# Designing a nanobody against the twitching motility protein PilT

The target is PilT from a Prolixibacteraceae bacterium, possibly one domain of it: MRRFIDANILFATLNKEYPLFTWSSRLLSLQGKHNIELFISPLCLAIAFYFSSKKSGEKRQEKKIEMLRQHIRITTIDQNITDQAIQNKLIHDFENGLEYYSAIQNKCNCIITENQKDFYFIEIEAIGCEAYIMQLQLR

The starting nanobody, numbered sequentially along its chain: QVQLQESGGGLVEAGGSLRLSCLGSGLFSDFNAVGWFRQAPGKEREFVASIEVDVGRTNYADSVKGRFTISRDNAKNTVYLQMSSLKPEDTAVYYCAGLTRSGNPVWGQGTQVTVSS

In silico complex, binder last:
């Protein structure tokens, strides 16, 4: 099961921001378990680290990056993904288009995001982090 | 609008037993699964037990296996958590939770369980 996560999930994890951290920390611990593979784009990663470094010391964020690399795979964003995001005229937020097509290129079948409504244009599932963890734990 | 409401919390001595109830305001058929989480002071909310609505399959956290039993009564639209051999470490606010068939999480308000040594 290949799952794409957005920047807000990573940010909450890096900064222990509740209530989302309760679920995001559990999500990241599942990498490689239950056939779950977690992906994030380099754009989402950069956004999450930029805002995290503004709230915390840079050396602490560097150590978190090293640990995070054990729990997340990184997608690519290239010209083909950019062209697909541009060509989809339903997309109003170009950044979300880049994230979606990078997820599709990595054969993700789900985007885990707190902003499900912003992904109205996708053909795969969008689900919140809490709902995803509850789906795994209650079944 | 589906809602869940817990009852049955209270104070109990170590080694004792307590039964929690979770009443749904709608039909449990609106859920794929219903279960229990708990949150001790200063700790993260953790999974305790669950039951799949259609088939009745149960799951338990390792810390409660053999001591807690989850069950349901579809006629009463109620899920139970029978807690036995209680330990002080079981002290927490217990939340009933469910995942609707449309994928939405639903939480109860919580009920306090206190296990005295």
């Amino acid at each position: 099961m290949r799952r794409f996560i957005d920047a807000n999930i990573l940010f909450a994890t890096l900064n222990k921001e509740y209530p989302l951290f309760t679920w995001s920390s559990r999500l990241l611990s599942l990498q490689g378990k239950h056939n779950i593979e977690l992906f994030i784009s380099p754009l989402c990663l950069a956004i999450a680290f930029y805002f995290s470094s503004k709230k915390s010391g840079e050396k602490r964020q560097e150590k978190k990056i090293e640990m995070l690399r054990q729990h997340i795979r990184i997608t690519t964003i290239d010209q083909n993904i950019t062209d697909q995001a541009i060509q989809n005229k339903l997309i109003h937020d170009f950044e979300n288009g880049l994230e979606y097509y990078s997820a599709i290129q990595n054969k993700c079948n789900c985007i885990i995001t707190e902003n499900q409504k912003d992904f109205y244009f996708i053909e795969i599932e969008a689900i919140g982090c809490e709902a995803y963890i509850m789906q795994l734990q209650l079944r | 609008q589906v809602q869940l409401q817990e009852s049955g919390g209270g104070l109990v001595e170590a080694g004792g037993s307590l039964r929690l109830s979770c009443l749904g305001s709608g039909l449990f058929s609106d859920f794929n699964a219903v279960g229990w989480f708990r949150q001790a002071p200063g700790k993260e909310r953790e999974f305790v037990a669950s039951i799949e609505v259609d088939v009745g399959r149960t799951n338990y956290a390792d810390s409660v296996k053999g001591r807690f039993t989850i069950s349901r009564d579809n006629a009463k639209n109620t899920v139970y958590l029978q807690m036995s051999s209680l330990k002080p470490e079981d002290t927490a606010v217990y939340y009933c939770a469910g995942l609707t068939r449309s994928g939405n999480p639903v939480w109860g308000q919580g009920t306090q369980v206190t296990v005295s040594s």

Every structure and every change in binding described here comes from computation, not experiment.

1. The first variant swaps G to S at binder position 35, in CDR1, where the glycine only grazes target L138. With this swap, the binder's predicted hold on the target loosens. The complex cannot be modelled with confidence, and one possible reason is that even a small side chain lacks room here.

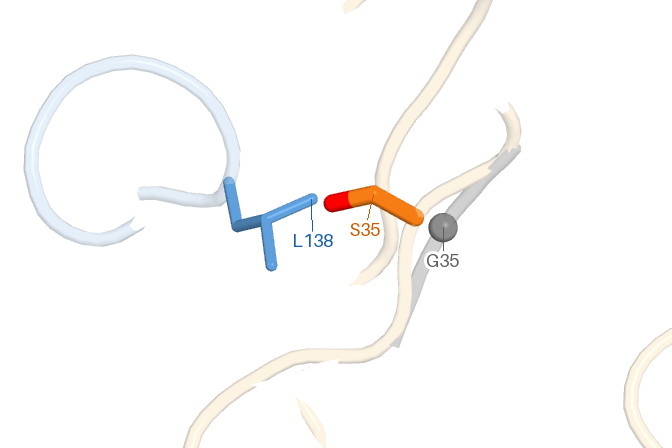
G to S at position 35 near target L138, overlaid on the earlier pose, with the old residue gray, the new one orange and target residues blue. Each close-up shows one of several predicted models, with close polar atoms joined by dashes; the text counts only contacts that most of the models share.

2. Next is G to Y at position 98, in CDR3, where the glycine lightly touches target M134 and L138. Predicted binding goes down relative to the starting design. No reliable pose emerges, perhaps because the ring crowds this spot.

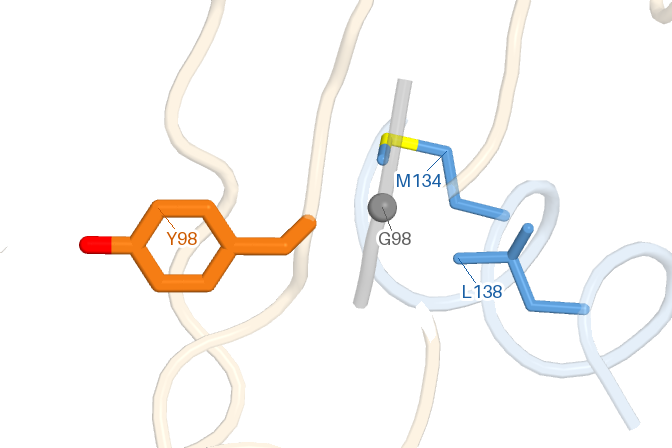
G to Y at position 98, with target M134 and L138.

3. The same glycine beside target M134 and L138 is swapped G to F at position 98. Under this swap, the interface is expected to become weaker. The pose is again uncertain, which suggests that tyrosine's hydroxyl is not the main problem.

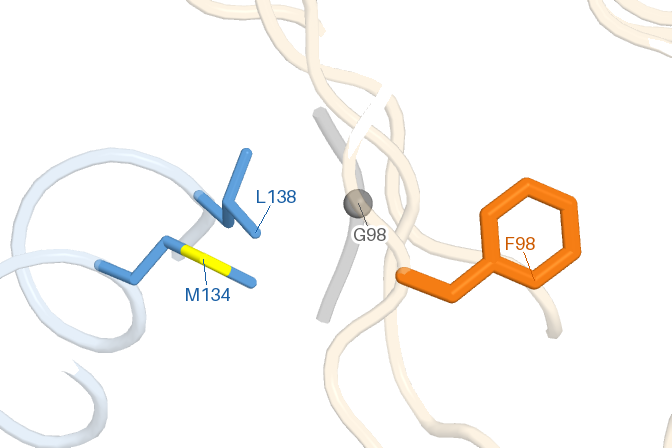
G to F at position 98, with target M134 and L138.

4. The swap A to L at position 97, in CDR3, replaces an alanine in faint contact with target M134 and L138. The predicted verdict for binding is impairment, so the starting design stays. The binder cannot be placed reliably, and leucine may be too large for the space.

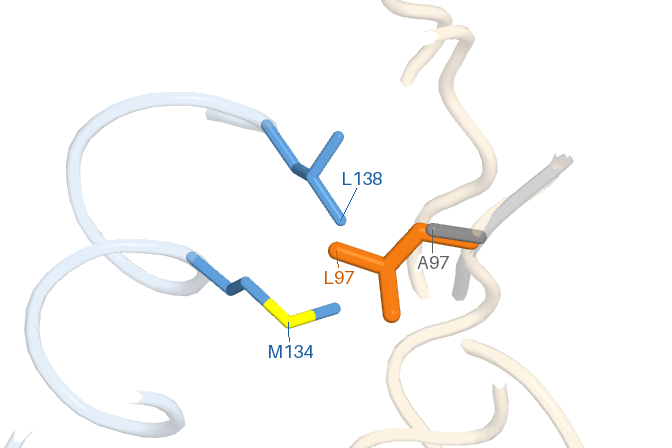
A to L at position 97, overlaid on the earlier pose, with target M134 and L138.

5. Two swaps come together: V to I at position 34 in CDR1, and N to R at position 59 in CDR2. The valine grazes target L138, and the asparagine grazes target R139. Against the starting design, the pair is predicted to bind more strongly, and both swaps are kept. Binder I34 remains marginal, while R59 hydrogen-bonds to the backbone of target Q137 and lies against R139. Binder E44 loses its hydrogen bond to target Y18. Arginine's reach may help, but this variant does not separate the two swaps.

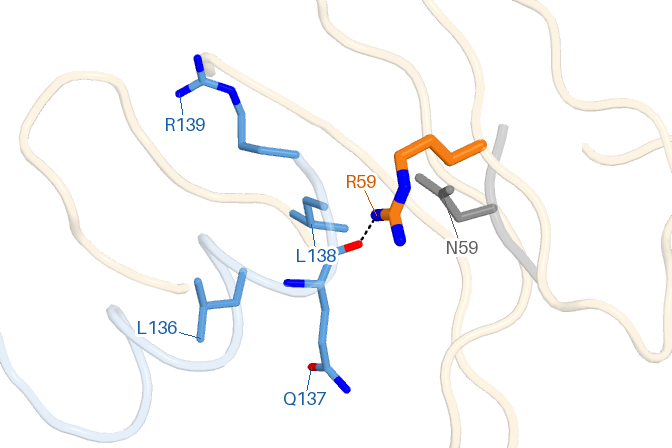
N to R at position 59, with target L136, Q137, L138 and R139.

6. Consider L to I at position 99, in CDR3, where leucine rests on A131, M134 and Q135 of a target helix. Predicted affinity is neither clearly raised nor lowered, so leucine stays. Isoleucine meets the same three residues, which may explain the tie, although binder A97 now also presses on target M134.

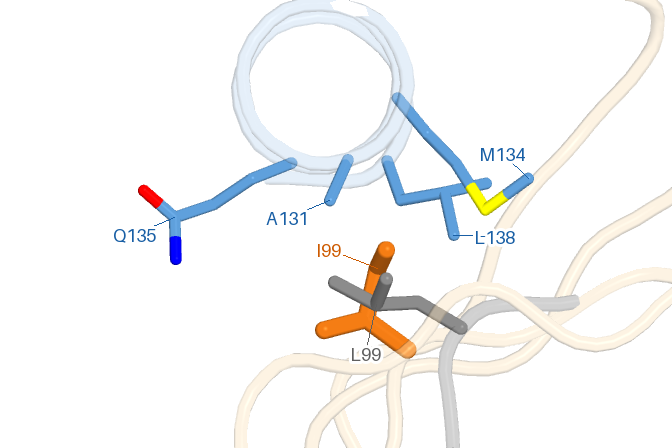
L to I at position 99, with target A131, M134, Q135 and L138.

7. The swap P to R at position 105, in CDR3, removes a proline seated against target E130, A131 and M134. With it, the modelled hold loosens sharply. No trustworthy pose is found. Arginine could in principle pair with target E130, but the compact, rigid proline probably suits this helix face better.

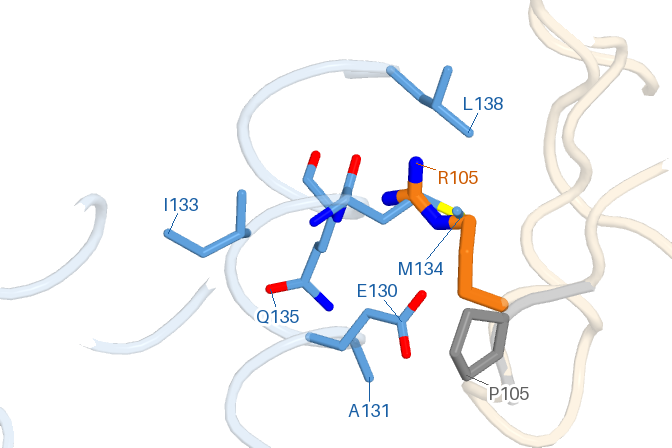
P to R at position 105, overlaid on the earlier pose, with target residues including E130, A131 and M134.

8. This variant swaps L to V at position 99, shortening the side chain that meets target A131, M134 and Q135. Predicted binding goes up, and valine is carried forward. It keeps all three contacts, and binder A97 gains packing against target M134. The smaller residue may let the loop settle more comfortably. The A97 contact cannot be the whole explanation, since isoleucine produces it too.

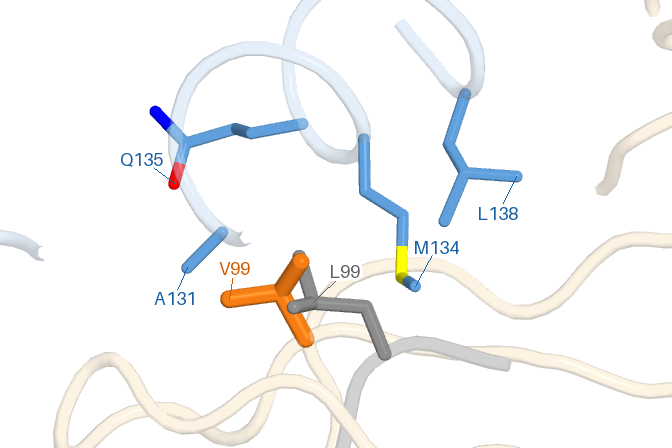
L to V at position 99, with target A131, M134, Q135 and L138.

9. The swap R to L at position 59 replaces an arginine that now hydrogen-bonds to the backbone of target Q137 and R139 and leans on R139. The interface is expected to become weaker, so arginine stays. Leucine only brushes those two residues, which suggests that this position needs a long hydrogen-bond donor.

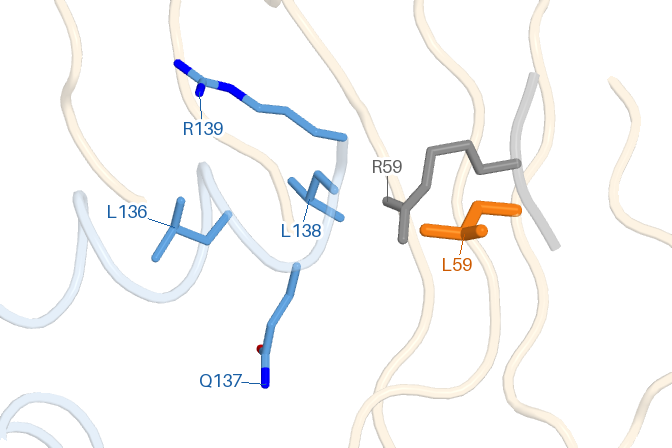
R to L at position 59, with target L136, Q137, L138 and R139.

10. Next is V to W at position 99, where valine sits against target A131, M134 and Q135. The computed verdict for binding is severe impairment. There is no dependable pose, and the double ring is probably too bulky to fit against the helix.

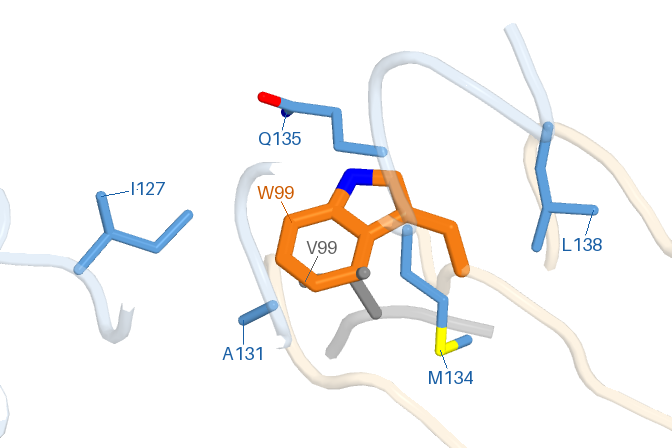
V to W at position 99, with target I127, A131, M134, Q135 and L138.

11. The swap N to K at position 32, in CDR1, replaces an asparagine lying against target R139. Against the best design so far, predicted binding is stronger, and lysine is kept. It forms a salt bridge with target E125 and a hydrogen bond to Q135. The backbone of binder G103 gains hydrogen bonds to target Q116 and the G128 backbone, and binder N104 also bonds to Q116. This polar network plausibly outweighs a lost salt bridge between binder E44 and target R26.

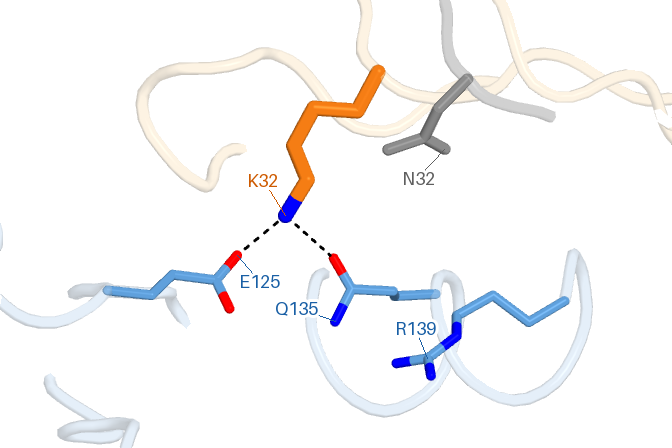
N to K at position 32, with target E125, Q135 and R139.

12. Consider G to F at position 103, the CDR3 glycine whose backbone bonds to target Q116 and G128. Relative to the best design so far, predicted affinity is greatly lowered. The ring rests on target E125 and I127, but both backbone bonds vanish. Binder F37, V99 and N104 also lose their contacts with target M134, A131 and Q116, respectively. A side chain here seems to displace the loop.

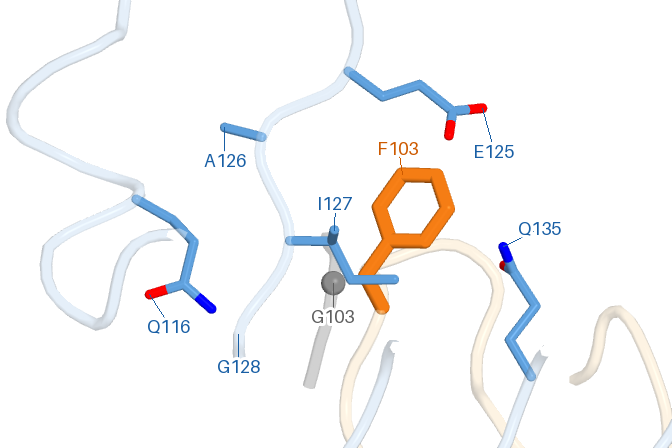
G to F at position 103, with target residues including Q116, E125, I127 and G128.

13. This variant pairs K to Q at position 32 with G to S at position 103. The lysine engages target E125 and Q135, and the glycine target Q116 and G128. With both swaps, the predicted hold loosens. Binder Q32 hydrogen-bonds to target Q135 and R139, while binder S103 bonds to target E125 and touches I127. The salt bridge and glycine's backbone bonds disappear, along with the same three supporting contacts as in variant 12. That echo points toward position 103, though either swap may contribute.

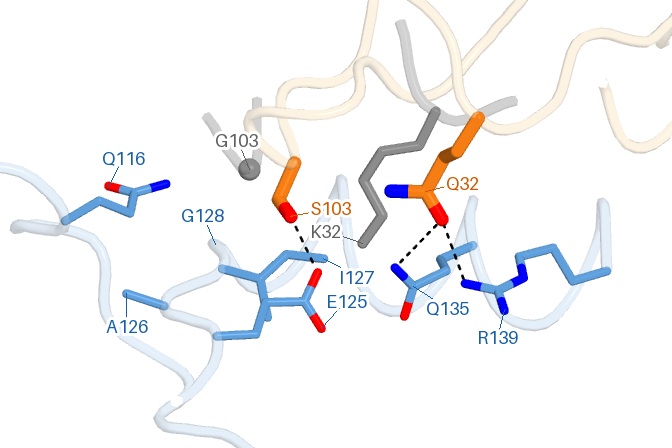
K to Q at position 32 and G to S at position 103, with target residues including Q116, E125, G128, Q135 and R139.

14. Here G to R at position 98 accompanies N to T at position 104, both in CDR3. The glycine skims target M134 and L138, and the asparagine hydrogen-bonds to target Q116. The interface is expected to become much weaker. No reliable pose results. Crowding at position 98 would fit the earlier variants, but threonine's share is unknown.

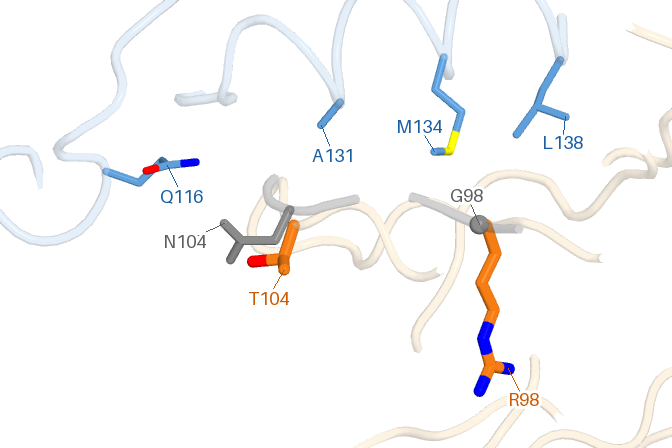
G to R at position 98 and N to T at position 104, with target Q116, A131, M134 and L138.

15. The swap S to G at position 50, in CDR2, removes a serine that touches target L138 and hydrogen-bonds to its backbone. The predicted verdict for binding is improvement, and glycine is kept. It scarcely meets L138, and binder R59 loses its bond to the backbone of target R139. However, binder E52 now packs against R139 and forms a salt bridge with it. Removing the side chain may let these opposite charges approach.

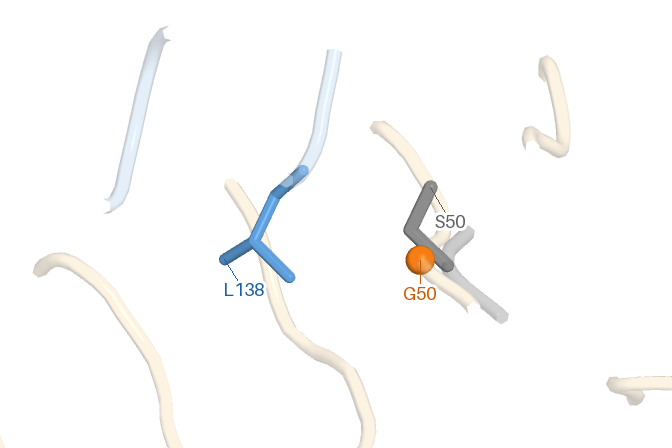
S to G at position 50, with target L138.

16. Next is G to V at position 98, still in light contact with target M134 and L138. Against the best design so far, predicted binding is much weaker. The pose is uncertain, as with every replacement here. The site may lack space, or may need a backbone shape that favors glycine.

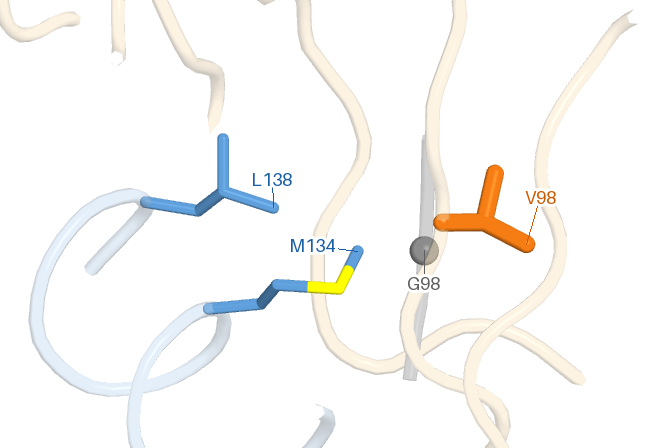
G to V at position 98, with target M134 and L138.

17. Consider V to I at position 99, adding one carbon to the side chain against target A131, M134 and Q135. Predicted affinity is greatly lowered. Isoleucine keeps those contacts and reaches target L138, but binder P105 loses its packing on target M134, and binder K32 comes close to the like charge of target R139. The extra bulk may shift the binder. Isoleucine also trails valine in variants 6 and 8, and the steep cost here may reflect the swaps kept since.

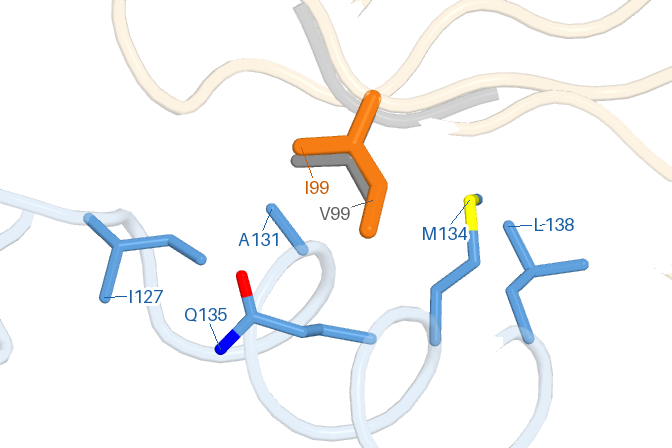
V to I at position 99, with target I127, A131, M134, Q135 and L138.

The best design overall is variant 15, which is predicted to bind far better than the start. It carries N to K at position 32, V to I at 34, S to G at 50, N to R at 59 and L to V at 99.

Its sequence is: QVQLQESGGGLVEAGGSLRLSCLGSGLFSDFKAIGWFRQAPGKEREFVAGIEVDVGRTRYADSVKGRFTISRDNAKNTVYLQMSSLKPEDTAVYYCAGVTRSGNPVWGQGTQVTVSS

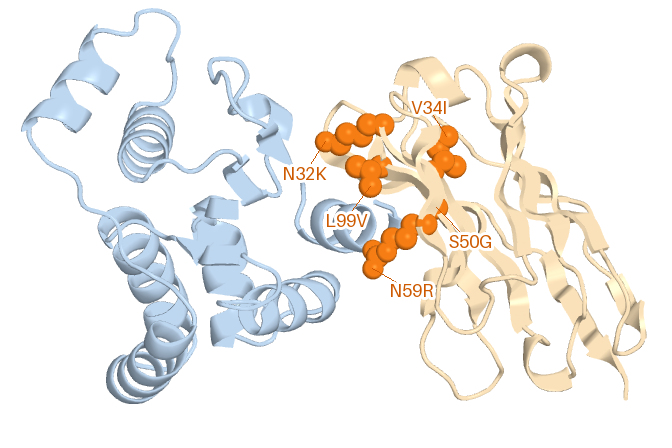
The final complex, with the target pale blue, the binder pale orange and side chains that differ from the start as orange spheres.

Against this target, the predictions favor a snug nonpolar surface over the helix bearing A131, M134 and L138. The binder supplies it through framework aromatics F37, F47 and W107 and compact A33, A97, V99 and P105. Around this core they favor complementary charges, pairing binder K32 with target E125, binder E52 with target R139, and binder E44 with target R26, a bridge present again in the final model. They also favor hydrogen bonds from binder R59 to the target backbone at L136 and Q137, and from binder G103 and N104 to the target's Q116 and G128 patch.

What the predictions mainly disfavor is added bulk. They prefer glycine at binder positions 35, 50, 98 and 103, alanine over leucine at 97, valine over larger residues at 99, and proline over arginine at 105. At this interface, a residue that hardly touches the target does not necessarily mark a gap to fill.